Antibody mutations at the surface of a MerR family regulator

The target is a MerR family transcriptional regulator from Actinomycetota. The site is a mostly helical surface with adjoining loops, where charged side chains lie beside hydrophobic ones.

Target sequence: MGEGPATAEETFQIGEVAERVGLSLRTIRHYDEVALVEPSARSAGGFRLYTGRDIDRLAFVKQLKPLDFRIEEMRDLLGTLDQLASTDDPELISSLGDHLEGFVLLAQQRCEALQDQLTIAERVAAALRAELRRARTAST

Starting antibody Fv: VH: QVQLVQSGAEVKKPGASVKVSCKASGYNVTENEYHWVRQAPGQGLEWMGRIIFARGATKYAPRLQDRVTMTRDTSTSTVYMELSSLRSEDTAVYYCAREYLTNIDYWGQGTTVTVSS VL: DVVMTQSPLSLPVTLGQPASISCKSSQSPVEVEGATAPNWFQQRPGQSPRRLIYWTDFRSSGVPDRFSGSGSGTDFTLKISRVEAEDVGVYYCMQGTEEQYTFGQGTRLEIK

Computed backbone of the complex, before any changes:
Amino acid sequence: MGEGPATAEETFQIGEVAERVGLSLRTIRHYDEVALVEPSARSAGGFRLYTGRDIDRLAFVKQLKPLDFRIEEMRDLLGTLDQLASTDDPELISSLGDHLEGFVLLAQQRCEALQDQLTIAERVAAALRAELRRARTAST
Amino acid sequence: QVQLVQSGAEVKKPGASVKVSCKASGYNVTENEYHWVRQAPGQGLEWMGRIIFARGATKYAPRLQDRVTMTRDTSTSTVYMELSSLRSEDTAVYYCAREYLTNIDYWGQGTTVTVSS
Amino acid sequence: DVVMTQSPLSLPVTLGQPASISCKSSQSPVEVEGATAPNWFQQRPGQSPRRLIYWTDFRSSGVPDRFSGSGSGTDFTLKISRVEAEDVGVYYCMQGTEEQYTFGQGTRLEIK
């Protein structure tokens, strides 16, 4: 009854990971180098081995790209989430929640900025259509 | 590979209680939330509640909150769901499921609970 | 309460033809704070559910590329570009909120 068979977790090399997540090989290597998302293991030949959990973390980081977080901010956010998931200390939970609220507010600010940029882009697109119309009538 | 292994089938009488276990194995099992979902014969999936493993905090479906209790044992990486005051309509397959980063990623094999006179 | 509505509920498909399953949330993510992007699950006959799609359009490990997800706001879609016999089963969408998790009613895919 002391049997504790470990179920080996399936792993993937960087090429398949890049295809599944839609990130470049260079980006995924960079995220490892800066300790944002590290592979859970390495092969005997030294190749990066990612688990499904590692892929989910890469997918999460990709979702953050429109919000234009710096690498340090993304690492801090992931670390905050990891600690919240693993602690039962009420004081730590409270302080991590306050920290996470800062990221919520920052994300809200970035959403507002993106909406403003969309409004500007739509105005420019309309102006370009007007210039095209003028060009087509000048020969008349 | 993450695995969720549930306890065996149960036959119960109305008014009794049942306690189903779900043992998690694999990587980082204490950093996850665990859900219980049931499926009556020929029916869809019904969410029952969830427990945050690290701190034991629970949230239950409003329809069941008076009868369901979810607990966990950190030393055995096991979550439990207990349903009391059983009725015939509680006959179902009961699943545990793991959540990571807002997504359910793994399911247990299911535990059949039959409530009959 | 958030309600997830799937259509169709029954989907007979000829082998090799495309299939499309719709899932609609009764409330927009803006109206329901903390609403998650939907997950899609497949339940083959006699089996536990397994995840197909998360984060709207990310495929889980081992899921063929003929499966794809899309959507935004309250409207989400699961597509199978070419149905195979092994795709028979019931498909569920799910969305979570701070209060609860909600499954759609399920779509039974069958080969006609």

All structures and binding changes here come from computer prediction, with nothing measured at the bench. Numbering is sequential along each chain, and antibody residues are labelled heavy or light. The parent sequence means the best design so far.

1. With tyrosine in place of heavy Asn32, in CDR-H1, predicted binding is improved. The asparagine makes no lasting contact, whereas the tyrosine hydrogen-bonds to target Arg53, probably because its longer side chain brings a polar group within reach. Heavy Tyr27 and Asn28 stop resting against that arginine, and light Phe58 picks up target Gln63. This mutant becomes the parent sequence.

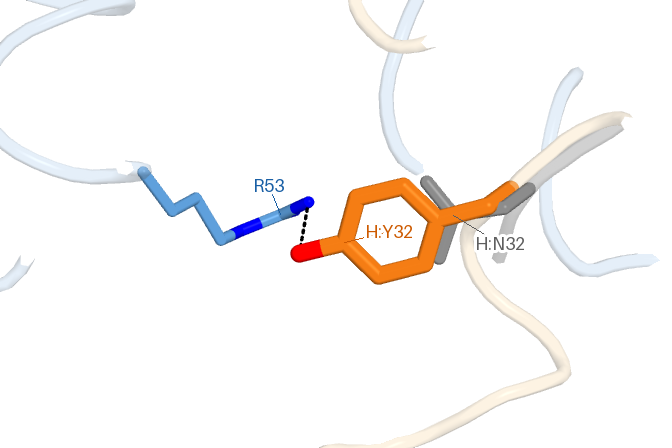
Tyrosine in place of heavy Asn32 beside target Arg53, with the old side chain gray, the new one orange and the target blue. These views use one predicted model apiece and draw its polar contacts as dashes; some don't hold up in repeat predictions, and the text doesn't count them.

2. Histidine in place of heavy Asn28 (CDR-H1), with phenylalanine in place of heavy Leu101 (CDR-H3), gives a mutant predicted to bind more weakly. The histidine gains contact with target Arg53, and the phenylalanine adds target Leu78 and Leu81 to the leucine's partners, Arg57 and Phe60. However, the light chain lets go of target Val21 and Phe12, which may outweigh those gains. Neither mutation is kept.

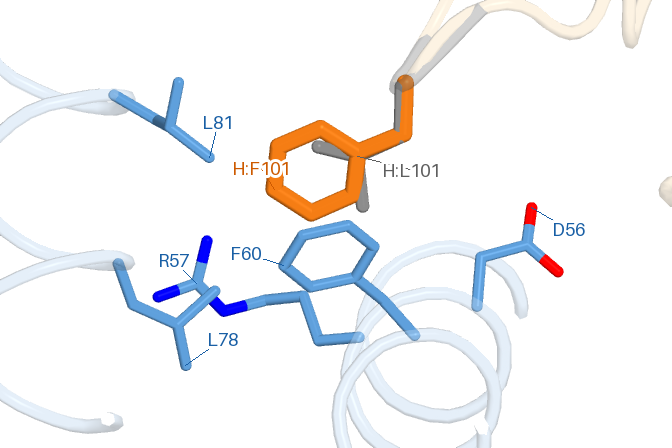
Phenylalanine in place of heavy Leu101, with target Arg57, Phe60, Leu78 and Leu81.

3. Glutamine in place of heavy Tyr100, in CDR-H3, sharply reduces predicted binding. The tyrosine lies against target Arg53, Asp56 and Arg57 and hydrogen-bonds to Arg57, while the mutant cannot be placed reliably on the target. Glutamine can also form hydrogen bonds, so the missing ingredient is plausibly the broad aromatic ring, a good partner for arginine side chains. The parent sequence stands.

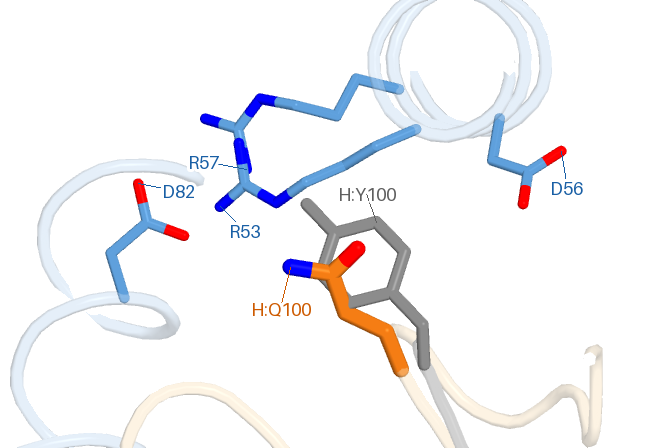
Glutamine in place of heavy Tyr100, with target Arg53, Asp56, Arg57 and Asp82.

4. The mutant with leucine in place of heavy Val29 (CDR-H1) and arginine in place of heavy Tyr100 is expected to be a much weaker binder. Neither residue at heavy position 29 holds a target contact. The arginine forms a salt bridge with target Asp82 but puts positive charge near target Arg57. The antibody shifts, heavy Tyr32 loses its hydrogen bond, and heavy Glu31 approaches the similarly charged target Asp82. Repulsion and loss of the ring are likely contributors, and both mutations are dropped.

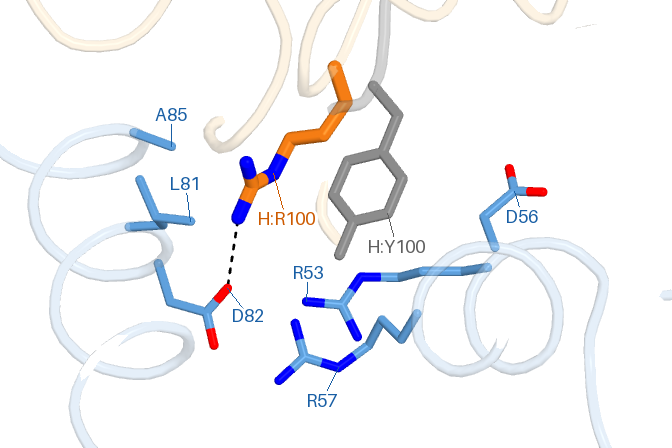
Arginine in place of heavy Tyr100, with target Arg53, Asp56, Arg57 and Asp82.

5. Methionine in place of light Arg59 and phenylalanine in place of light Ser60, both in CDR-L2, reduce predicted binding. The original residues only graze target Arg20, as does the methionine, and the phenylalanine finds no stable partner. The cost seems indirect: light Arg51 loses its salt bridge to target Asp56, light Tyr54 its packing against that aspartate, and light Ser61 its contact with target Phe12. The parent sequence is retained.

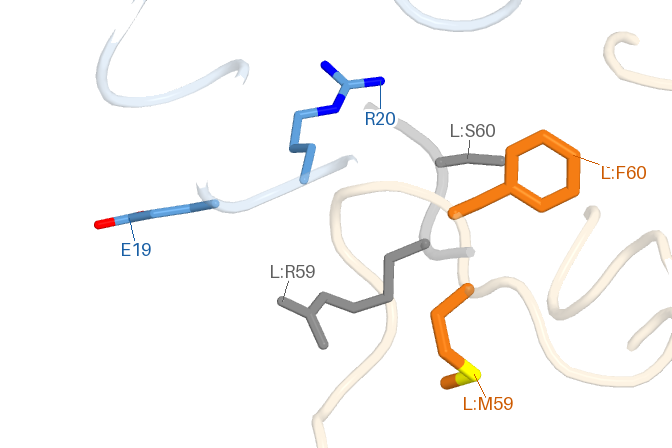
Methionine in place of light Arg59 and phenylalanine in place of light Ser60, with target Glu19 and Arg20.

6. Arginine in place of heavy Gly26 (CDR-H1), combined with leucine in place of light Tyr54 (framework), is inferior by the score. The arginine settles against target Thr7, which the glycine only brushes. The leucine has no hydroxyl to replace the tyrosine's hydrogen bond to target Asp56 and hardly reaches it, while light Phe58 loses target Lys62 and Gln63. The lost hydrogen bond is a reasonable suspect, though the mutations are not tested separately. Neither carries forward.

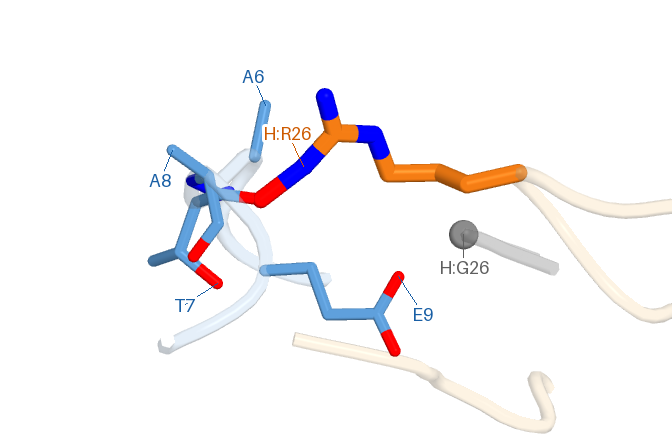
Arginine in place of heavy Gly26, with target Ala6, Thr7, Ala8 and Glu9.

7. Glycine in place of light Ser61, in CDR-L2, leaves predicted binding essentially unchanged. The serine touches target Phe12 and hydrogen-bonds to target Arg20, whereas glycine merely skims Arg20. Either these contacts are worth little, or a new hydrogen bond from heavy Arg55 to the backbone of target Thr87 compensates. The parent sequence keeps its serine.

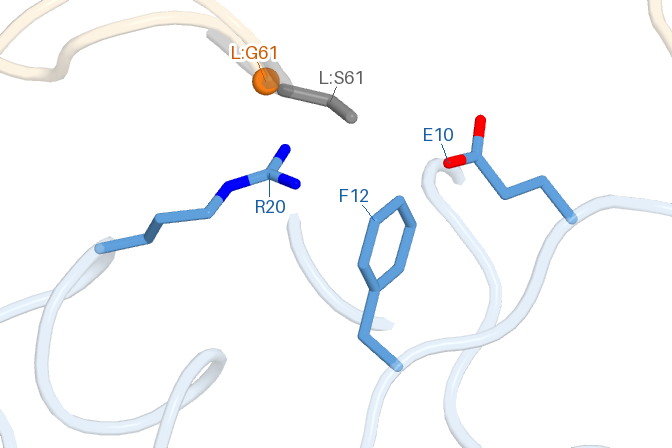
Glycine in place of light Ser61, with target Glu10, Phe12 and Arg20.

8. With serine in place of heavy Glu31, in CDR-H1, the mutant is predicted to bind about as tightly as the parent sequence. The glutamate leans on target Arg53 and forms a salt bridge with it; serine makes only glancing contact with target Arg53, Ala85 and Ser86. The bridge appears dispensable, as surface ion pairs often are when water competes for both charges. The mutation is not adopted.

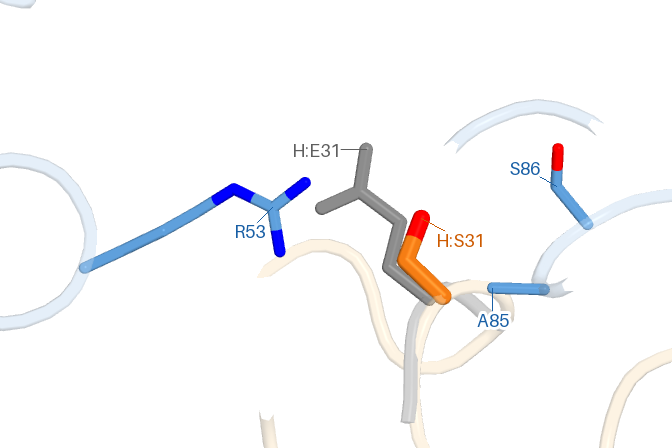
Serine in place of heavy Glu31, with target Arg53, Ala85 and Ser86.

9. Glycine in place of heavy Glu31, plus isoleucine in place of light Phe58 (CDR-L2), is expected to make a stronger binder. Both positions give up contacts: glycine loses the bridge to target Arg53, and isoleucine keeps target Ala59 but not Val21, Lys62 or Gln63. Elsewhere, heavy Tyr100 gains a hydrogen bond to target Arg53, and heavy Thr30 meets target Ser86. Smaller side chains may let their neighbours settle better, but neither mutation can be credited alone. Both enter the parent sequence.

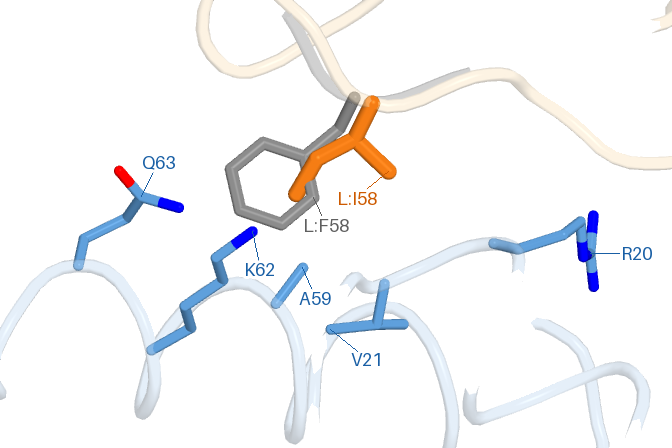
Isoleucine in place of light Phe58, with target Val21, Ala59, Lys62 and Gln63.

10. Histidine in place of heavy Ile52, in CDR-H2, makes no real difference to predicted binding. The ring rests on target Ala85, which the isoleucine scarcely reaches, while heavy Thr30 loses target Ser86. This looks like an even exchange of minor contacts, and the parent sequence stays as it is.

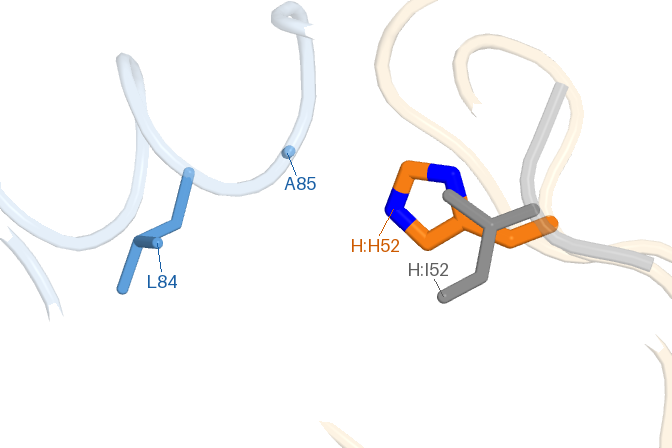
Histidine in place of heavy Ile52, with target Leu84 and Ala85.

11. With aspartate in place of both heavy Tyr100 and light Trp55 (CDR-L2), predicted binding is greatly reduced. In the parent sequence, the tyrosine hydrogen-bonds to target Arg53 and Arg57, and the tryptophan covers target Ala59, Phe60 and Gln63. No dependable bound arrangement emerges for the mutant. Short, charged side chains presumably cannot replace these aromatic surfaces, though the tryptophan's share of the loss is unknown. The pair is discarded.

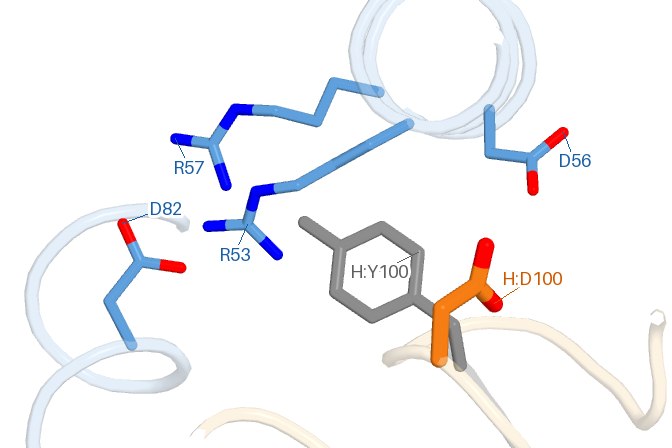
Aspartate in place of heavy Tyr100, overlaid on the parent's pose, with target Arg53, Asp56, Arg57 and Asp82.

12. The mutant carrying phenylalanine in place of heavy Thr102 (CDR-H3) and isoleucine in place of light Ser61 is predicted to bind more tightly. The threonine has no consistent partner, but the phenylalanine sits against target Phe60 and Leu81. The isoleucine retains target Phe12 and also lies against target Arg20 and Ile55. Light Arg59 gains a salt bridge to target Glu19, although it also nears the positive Arg20; heavy Ala54 gains target Thr87, and heavy Thr30 loses target Ser86. Burying more nonpolar surface is a plausible explanation, with each mutation's share unresolved. Both join the parent sequence.

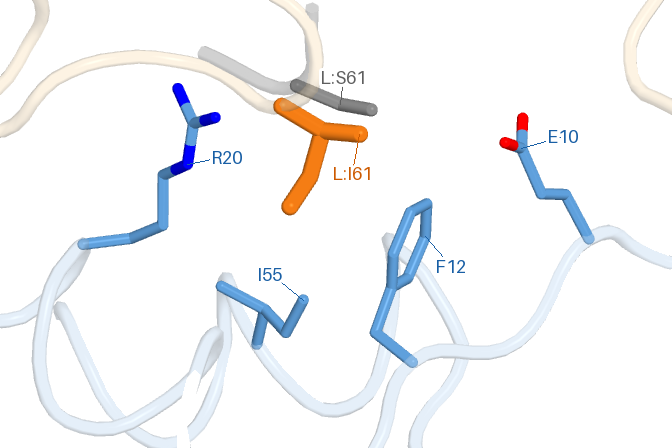
Isoleucine in place of light Ser61, with target Phe12, Arg20 and Ile55.

13. Tyrosine in place of light Ile61 is about level with the parent sequence by the score. It keeps target Phe12 and Ile55, exchanges target Arg20 for Gly52 and Asp56, and hydrogen-bonds to Asp56. That bond may add little because the aspartate already has light-chain partners. Isoleucine stays.

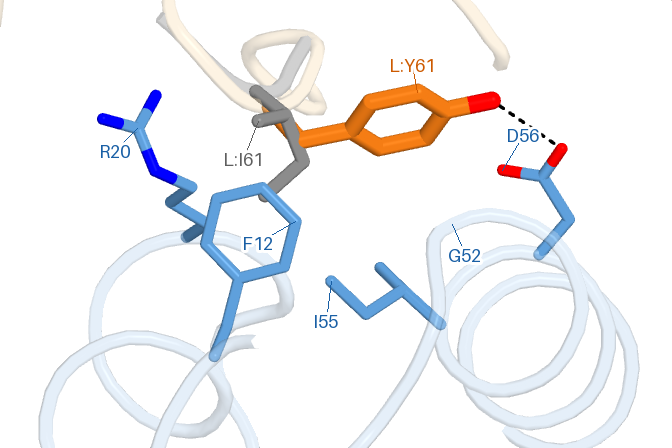
Tyrosine in place of light Ile61, with target Phe12, Arg20, Gly52, Ile55 and Asp56.

14. Histidine in place of heavy Ala54 (CDR-H2), together with tryptophan in place of light Ile58, is predicted to bind far more weakly. The alanine touches target Ser86 and Thr87; the histidine extends to Asp88 and hydrogen-bonds to the backbone along that stretch. The tryptophan adds target Val21 and Lys62 to Ala59. Light Arg59 loses its salt bridge to target Glu19, but the contacts do not readily explain so large a drop. Neither mutation is kept.

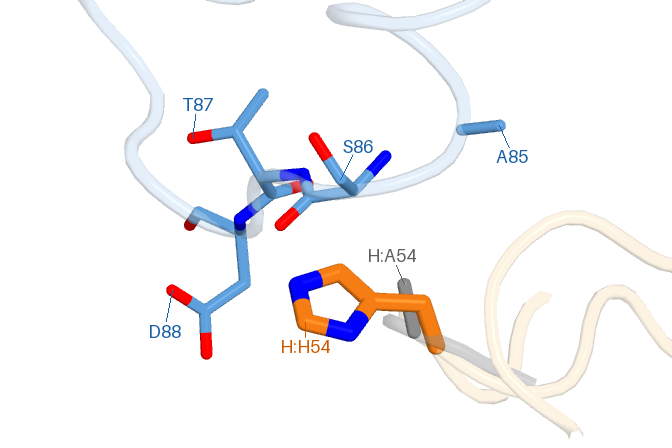
Histidine in place of heavy Ala54, with target Ala85, Ser86, Thr87 and Asp88.

The best design overall is mutant 12, which has a confidently modelled interface and is expected to be a far stronger binder than the starting Fv. It carries heavy Gly31, Tyr32 and Phe102 with light Ile58 and Ile61.

Final sequence: VH: QVQLVQSGAEVKKPGASVKVSCKASGYNVTGYEYHWVRQAPGQGLEWMGRIIFARGATKYAPRLQDRVTMTRDTSTSTVYMELSSLRSEDTAVYYCAREYLFNIDYWGQGTTVTVSS VL: DVVMTQSPLSLPVTLGQPASISCKSSQSPVEVEGATAPNWFQQRPGQSPRRLIYWTDIRSIGVPDRFSGSGSGTDFTLKISRVEAEDVGVYYCMQGTEEQYTFGQGTRLEIK

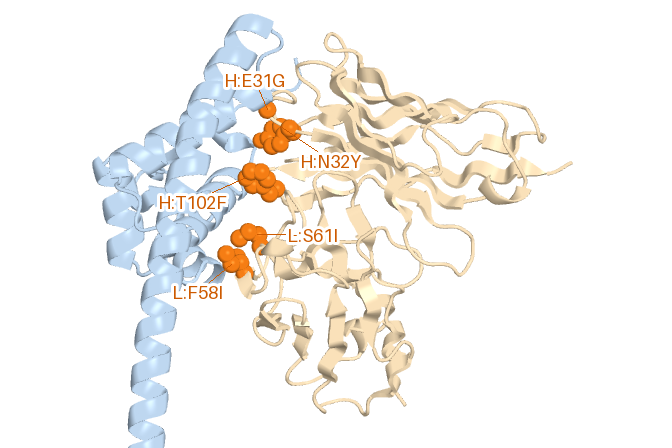
The whole final complex, with the target pale blue, the antibody pale orange and the side chains that differ from the start as orange spheres.

The predictions favor an aromatic centre with polar groups facing the target's charges. Heavy Tyr100, across target Arg53, Asp56 and Arg57, and heavy Tyr32, reaching Arg53, have the clearest support from single mutations. Light Arg51 and Tyr54 give target Asp56 a countercharge and a hydrogen bond, and light Trp55 covers the helix around target Phe60. Hydrophobic residues at heavy 102 and light 61 are favored as a pair, facing target Phe60 and Leu81 and target Phe12 and Ile55 respectively, with tyrosine serving about as well as isoleucine at light 61. Glycine at heavy 31 and isoleucine at light 58 are likewise favored together.

The predictions argue against exchanging heavy Tyr100 for a nonaromatic polar or charged residue, and against disturbing the light-chain contacts around target Asp56. They also disfavor the bulkier pairs tried at heavy 28 and 101 and at heavy 54 and light 58, where added local contacts come with losses elsewhere in the interface.